# Reshaping a minibinder against a Bacillaceae sporulation protein

The target was a sporulation protein from Bacillaceae: MLAKLFNWFGPGMPKVDLVLSKTEYAPGEKVTGSFHLIGGLNQQTIQRLECDLMKKSPGNKPSLLQPITTVLMNRELEPKEESEYPFHFILPETLDLDDAETTYFLQTKLVLHNDAKTSDMDEIHIVIR

The starting minibinder: SALAEALKLAPEAIARAALALKNGKVDGPVTVRFELSADGKTLTIYVDDGEGNEESFTLDEDEMREFVDLARNDPERALEFLKKRLPKIFQ

Predicted starting complex, target first:
Amino acid sequence: MLAKLFNWFGPGMPKVDLVLSKTEYAPGEKVTGSFHLIGGLNQQTIQRLECDLMKKSPGNKPSLLQPITTVLMNRELEPKEESEYPFHFILPETLDLDDAETTYFLQTKLVLHNDAKTSDMDEIHIVIR
Amino acid sequence: SALAEALKLAPEAIARAALALKNGKVDGPVTVRFELSADGKTLTIYVDDGEGNEESFTLDEDEMREFVDLARNDPERALEFLKKRLPKIFQ
Repeated sequence: MLAKLFNWFGPGMPKVDLVLSKTEYAPGEKVTGSFHLIGGLNQQTIQRLECDLMKKSPGNKPSLLQPITTVLMNRELEPKEESEYPFHFILPETLDLDDAETTYFLQTKLVLHNDAKTSDMDEIHIVIR
Repeated sequence: SALAEALKLAPEAIARAALALKNGKVDGPVTVRFELSADGKTLTIYVDDGEGNEESFTLDEDEMREFVDLARNDPERALEFLKKRLPKIFQ
């Protein structure tokens, strides 16, 4: 199934998924998980992986709150190869919990040798403890 | 503010520094992690070169302003700024 999606009008792009241990977090809490890289249909050289904490309010473009992690690599990712990199950070204490329309998410980008990018987005739900 | 600008520029500035390491000197990935202080006034940057070297440094508001100016106007000096604070990583 996945190969058919990537074959339909060009070579399959590699993918990145951030897998988190849970979906709800409090300010100041440690967030843990791992990045899962999956090779596309062709060998690709990966420059780096970037993960950012983002804020989204209705009517506005997502804005950067802070960078979290950058994994700098200079490696070839083989077709269908699976690779994992650990992830953790401390959620800021100063998140705005009073605005129910504001959401927070982690945006992960995989940057290839030719500056092509693929991305993944993981909403996190901030709760009061 | 200087903190907001540093947060936008730091990943790319560090990526450019790591590309300088791409002259074949680093076998494993270089991991950079950021922590903002509880009062929001300092940023700590952790760098792990995958070869047993891990270093960190902290920027206050004045240092973040300096880094932002360098990253925007003089990328080579921005690299030197990082090299001074990461002597093991960039030896």

All structures and binding effects here were predicted from computer models of the interface, not measured.

## The binder's first helix and first strand

The first mutant swapped alanine 15 to leucine in the helix and valine 30 to alanine in the strand. Both original residues rested against the target's Leu72. Predicted binding got worse, so the starting design remained the reference. Leu15 found no steady contact, and Ala30 kept only a backbone hydrogen bond to Leu72. Lost hydrophobic packing probably mattered, though either swap could have been responsible.

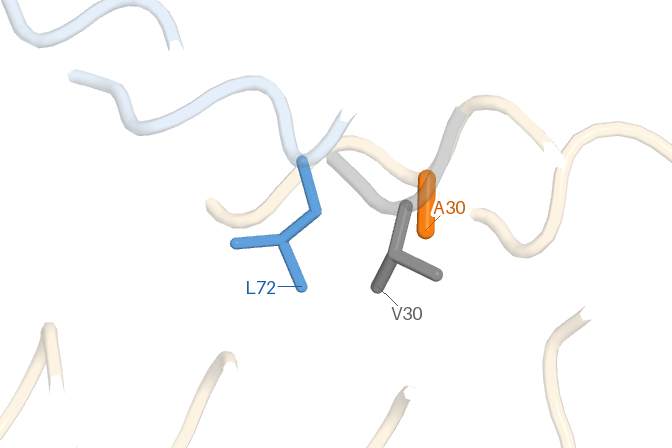
Valine 30 to alanine beside target Leu72, with the old side chain gray, the new one orange and the target blue. Each close-up shows one of several predicted models, with close polar atoms joined by dashes; only those that persist from model to model count as bonds in the text.

Leucine 7 to phenylalanine enlarged a helix residue lying against the target's Gln66 and Pro67. This mutant was expected to bind about as avidly as the reference and was not kept. The ring touched the same partners, and contacts elsewhere were both gained and lost, apparently with little net effect.

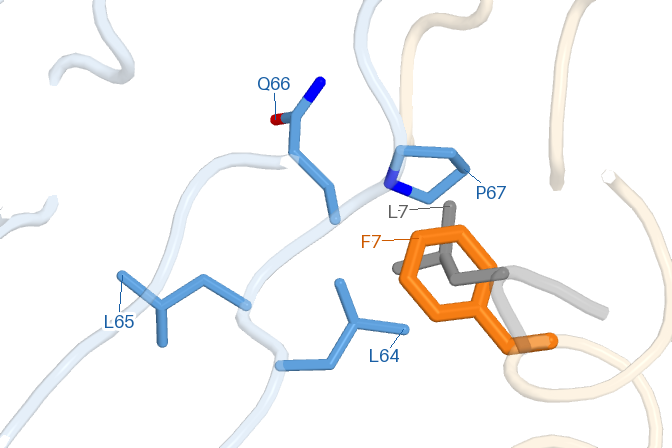
Leucine 7 to phenylalanine, near target Gln66 and Pro67.

Arginine 33 to proline replaced a strand residue that leaned on and hydrogen-bonded to the target's His88. The prediction was a severe impairment. No reliable pose emerged, so the cause is uncertain, but proline both removes the long side chain and fits poorly into a regular strand.

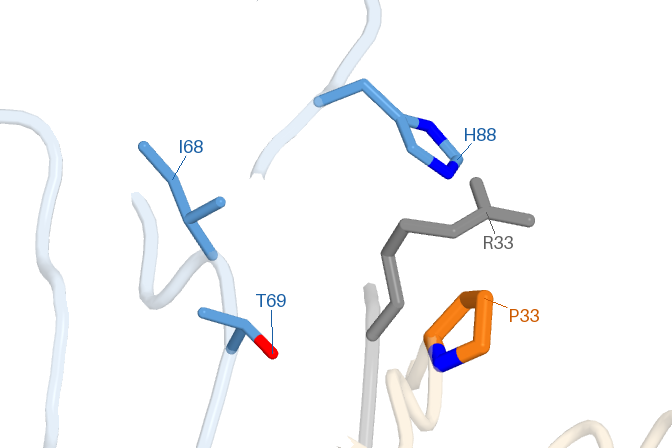
Arginine 33 to proline, with target Ile68, Thr69 and His88.

Alanine 15 to tyrosine put an aromatic ring where a methyl group had met the target's Leu72. Computed binding was far tighter, and this mutant became the reference. Tyr15 had the same partner, and its broad face probably covered that hydrophobic side chain more fully.

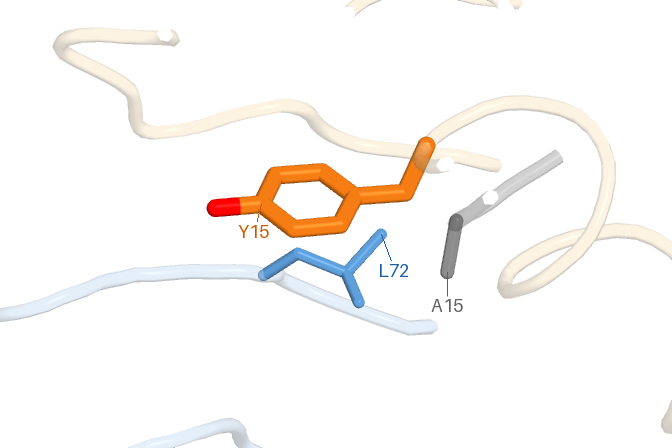
Alanine 15 to tyrosine at target Leu72, with the old binder overlaid on the new pose.

## Along the paired strands

Phenylalanine 34 to isoleucine changed a strand residue that nestled against the target's Pro67 and Ile68 and paired with the Ile68 backbone. When it came to modelled binding, things got worse. Ile34 retained the backbone bond and the Pro67 contact but no longer packed against Ile68, perhaps because its shorter, branched shape suited this pose less well.

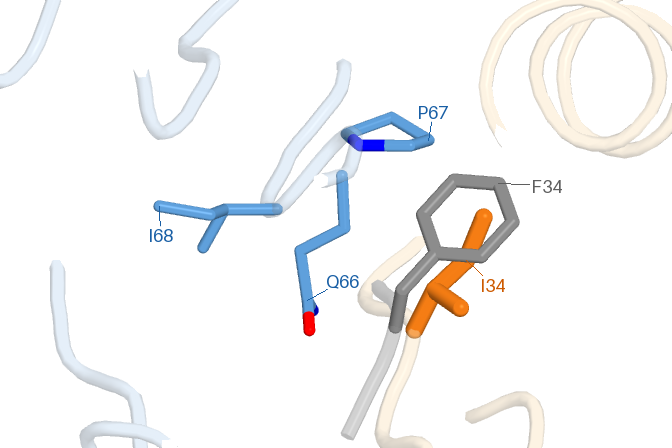
Phenylalanine 34 to isoleucine, with target Gln66, Pro67 and Ile68.

The next mutant combined leucine 7 to tryptophan with phenylalanine 34 to arginine. In the reference, Leu7 only grazed the target's Pro67, while Phe34 covered Pro67 and Ile68. The pair was predicted to bind far less avidly. Trp7 reached Pro67, and Arg34 gave up the ring's packing while adding hydrogen bonds to target Gln66 and Thr70. That may have been a poor trade here, but the swaps' effects could not be separated.

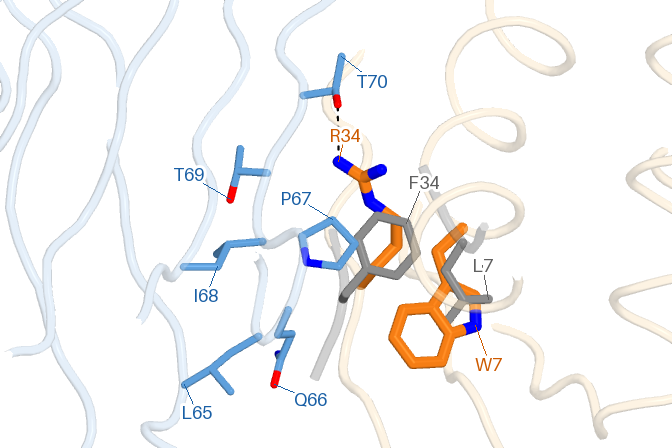
Leucine 7 to tryptophan and phenylalanine 34 to arginine, along target Leu65 through Thr70.

Valine 32 to alanine trimmed a strand residue whose backbone bonded to that of the target's Thr70. The modelled verdict was a probable impairment. The bond survived, and binder residues 11 and 34 even gained contacts, so the interface offered no clear explanation. Valine favors strands more than alanine does and may have steadied this one.

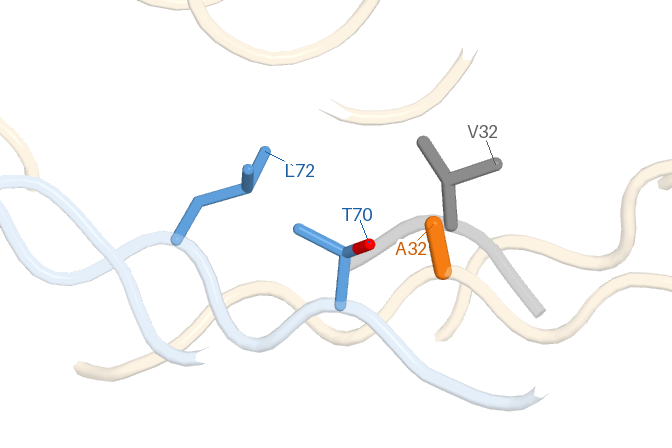
Valine 32 to alanine, near target Thr70 and Leu72.

Phenylalanine 34 to tyrosine came with leucine 36 to threonine, altering the ring over the target's Pro67 and Ile68 and a strand residue that brushed Gln66. Binding was computed to be weaker. Both positions kept their contacts, while the binder's Leu7 gained target Gln66 and its Lys8 lost target Leu64. Both swaps added a hydroxyl, possibly without a good partner, but neither could be singled out.

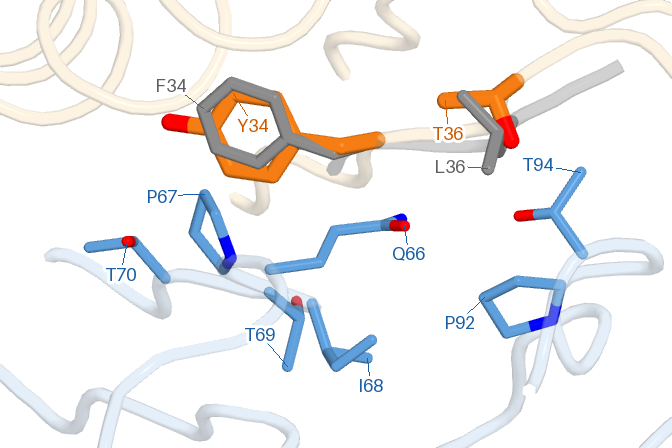
Phenylalanine 34 to tyrosine and leucine 36 to threonine, with target Gln66 through Thr70, Pro92 and Thr94.

Glutamate 5 to aspartate shortened a helix residue touching the target's Leu64, while glutamate 35 to arginine reversed a strand charge at the fringe of target Ile90. Predicted binding stayed about where it was, and neither swap was kept. Asp5 had no lasting contact, and Arg35 only skimmed target Gln66 and Ile90. A new backbone hydrogen bond from Phe34 to target Gln66 may have offset the bond Arg33 lost to target His88.

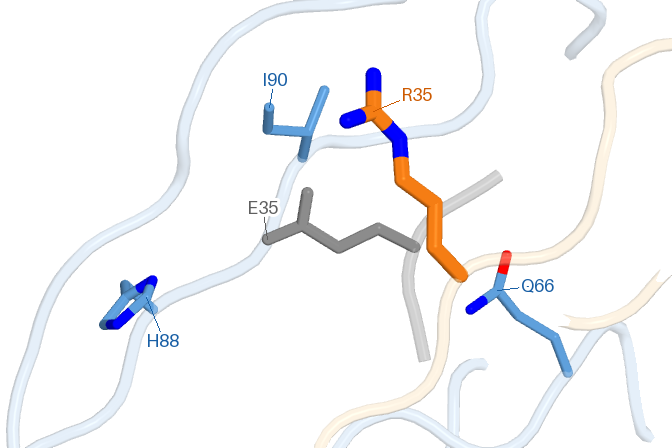
Glutamate 35 to arginine, with target Gln66, His88 and Ile90.

Phenylalanine 34 to proline again replaced the ring lying on the target's Pro67 and Ile68. This binder was expected to hold on far less avidly than the reference. Pro34 still touched Pro67 but lost both the packing and the backbone bond with Ile68. Proline has no amide hydrogen to donate, so it likely broke the strand pairing here.

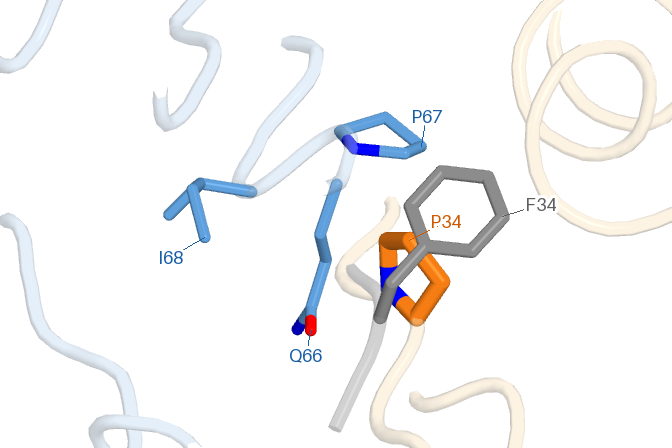
Phenylalanine 34 to proline, beside target Gln66, Pro67 and Ile68.

## The helix face and the end of the strand

Tyrosine 15 to phenylalanine took the hydroxyl off the ring covering the target's Leu72. The prediction pointed to impaired binding. Phe15 kept Leu72 and also met target Gln47 and Arg48, so extra contacts did not mean a better design. The hydroxyl may have helped orient the ring or suited its polar surroundings.

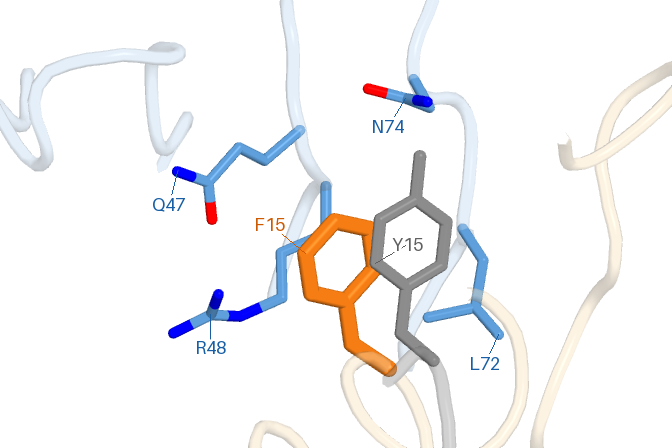
Tyrosine 15 to phenylalanine among target Gln47, Arg48, Leu72 and Asn74, with the old binder overlaid on the new pose.

Lysine 8 to leucine neutralized a helix residue that formed salt bridges with the target's Glu50 and Asp52 and lay against Leu64. Computed binding weakened. Leu8 made no steady contact with the target, suggesting that this acidic patch favored lysine's reach and positive charge.

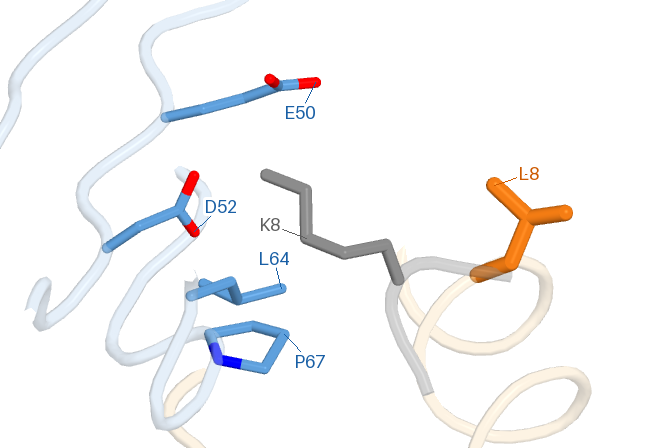
Lysine 8 to leucine, with target Glu50, Asp52, Leu64 and Pro67.

Leucine 36 to alanine shrank a strand residue that only brushed the target's Gln66. As for predicted binding, it got much worse. Ala36 still brushed Gln66, and the binder's Lys8 slipped off target Leu64, which hardly explains so large a drop. Leu36 may have supported the binder's own fold.

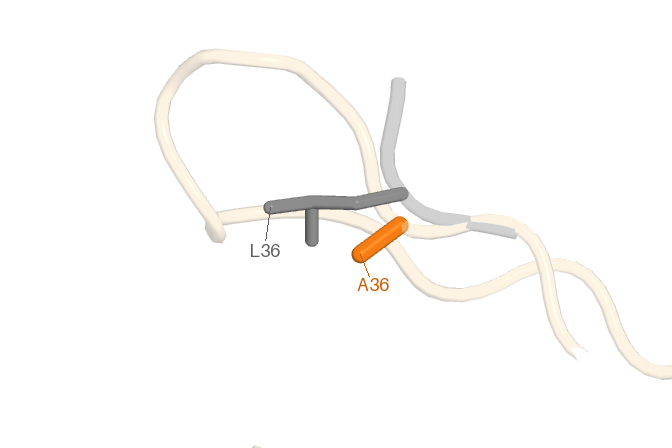
Leucine 36 to alanine, with the old binder overlaid on the new pose and no target residue near enough to draw.

Leucine 7 to methionine put an unbranched side chain where leucine had scarcely reached the target's Pro67. The mutant was predicted to bind more avidly and became the reference, keeping Tyr15. Met7 settled onto Pro67, probably helped by its flexibility, and the pose shifted. The binder's Arg33 gained target Phe89, while its Lys8, Val30 and Phe34 lost their packing against target Leu64, Leu72 and Ile68, respectively.

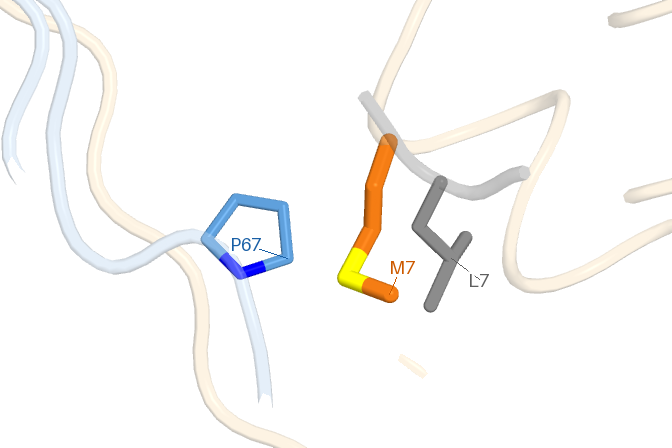
Leucine 7 to methionine, beside target Pro67.

## Around the target's Thr70 and Leu72

Proline 11 to phenylalanine and glutamate 12 to tyrosine placed neighboring aromatic rings on the helix. Pro11 had sat on the target's Thr70, and Glu12 had just reached Leu72. The modelled result was a large impairment. Phe11 only grazed Leu72, whereas Tyr12 spread over target Arg48, Glu50, Thr70 and Leu72 and hydrogen-bonded to Thr70. The pose moved, giving the binder's Glu5 and Lys8 contacts while its Met7, Arg33 and Glu35 lost packing. The added bulk may have levered the binder out of a better position.

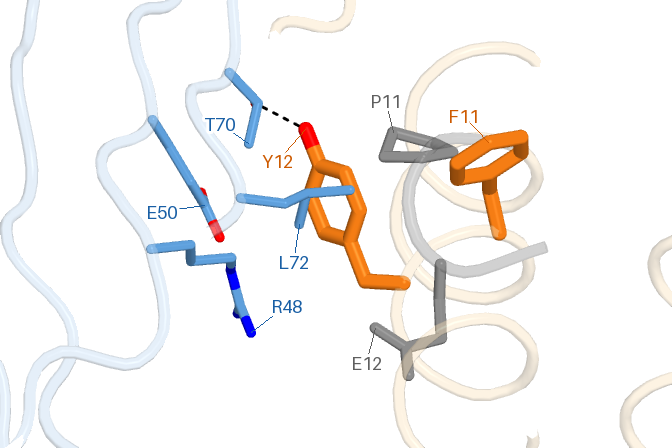
Proline 11 to phenylalanine and glutamate 12 to tyrosine, with target Arg48, Glu50, Thr70 and Leu72.

Glutamate 12 to leucine removed the charge at the edge of the target's Leu72. Computed binding was essentially unaltered, and the reference stood. Leu12 made the same glancing contact, probably too little for its hydrophobic surface to matter.

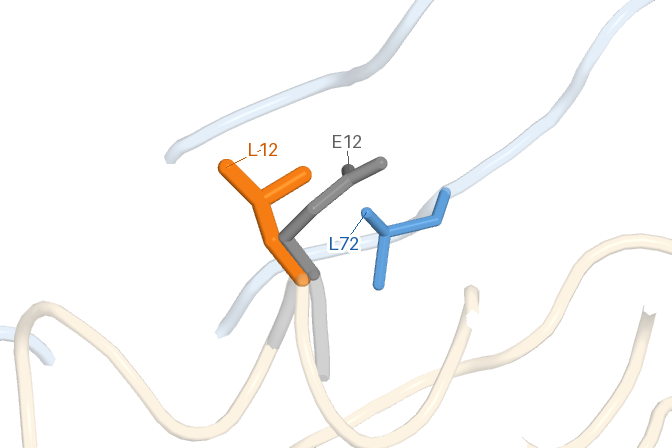
Glutamate 12 to leucine, near target Leu72.

Phenylalanine 34 to arginine was then paired with alanine 38 to valine. In this reference, Phe34 touched the target's Pro67 and bonded to the Ile68 backbone, while Ala38, in a loop, skimmed target Thr94. Predicted binding got better, and both swaps entered the reference. Arg34 kept the ring's contacts, bonded to target Thr70 and added a backbone hydrogen bond to Gln66. Val38 lightly touched target Glu93. With the Ile68 packing already gone, arginine may have had less to lose than it did alongside Trp7, though Val38 could also have contributed.

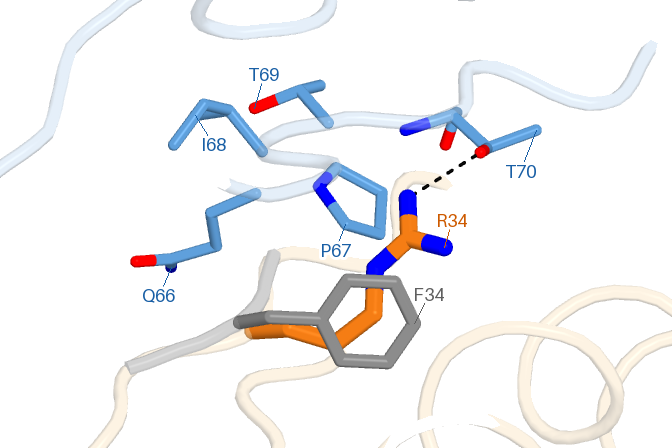
Phenylalanine 34 to arginine, along target Gln66 through Thr70.

Proline 11 to valine exchanged the helix residue resting on the target's Thr70 for one of similar size. This mutant was expected to bind far less avidly than the reference. Val11 still met Thr70, leaving the drop unexplained by contacts. Proline's constrained backbone may have shaped the helix in a way valine could not.

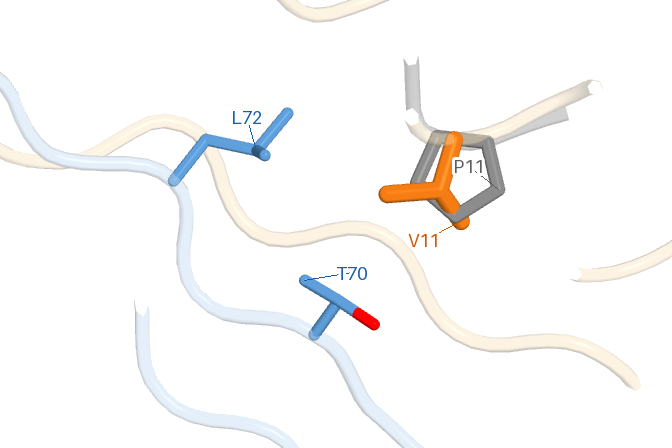
Proline 11 to valine, with target Thr70 and Leu72.

## What this target wants from a binder

The best design carried Met7, Tyr15, Arg34 and Val38, had a confidently modelled interface, and ranked far above the start in predicted binding: SALAEAMKLAPEAIYRAALALKNGKVDGPVTVRRELSVDGKTLTIYVDDGEGNEESFTLDEDEMREFVDLARNDPERALEFLKKRLPKIFQ

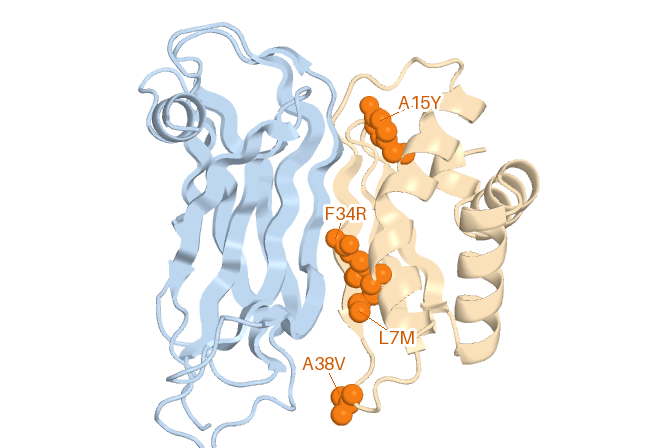
The final complex, with the target pale blue, the binder pale orange and side chains that differ from the start as orange spheres.

The predictions favored a binder strand whose positions 30, 32 and 34 paired backbone to backbone with the target's Leu72, Thr70 and Ile68. They preferred valine to alanine at 32, and kept Arg33 against target His88 and Phe89. At 34, phenylalanine beat isoleucine and proline, while arginine did well alongside Met7 and Val38 but poorly alongside Trp7. In the best design, Pro29, Glu35 and Leu36 added packing against target Tyr85, Ile90 and Gln66, respectively.

On the helix, the models favored flexible methionine at 7 against target Pro67, proline at 11 over Thr70, and lysine over leucine at 8 near the target's acidic patch. Position 15 did best with tyrosine, which in the final model both covered target Leu72 and hydrogen-bonded to Asn74, a plausible reason for its edge over phenylalanine.

The predictions argued against proline at binder positions 33 and 34, against replacing Pro11, and against trimming Val32 or Leu36 to alanine, even though those side chains seemed to do little at the interface.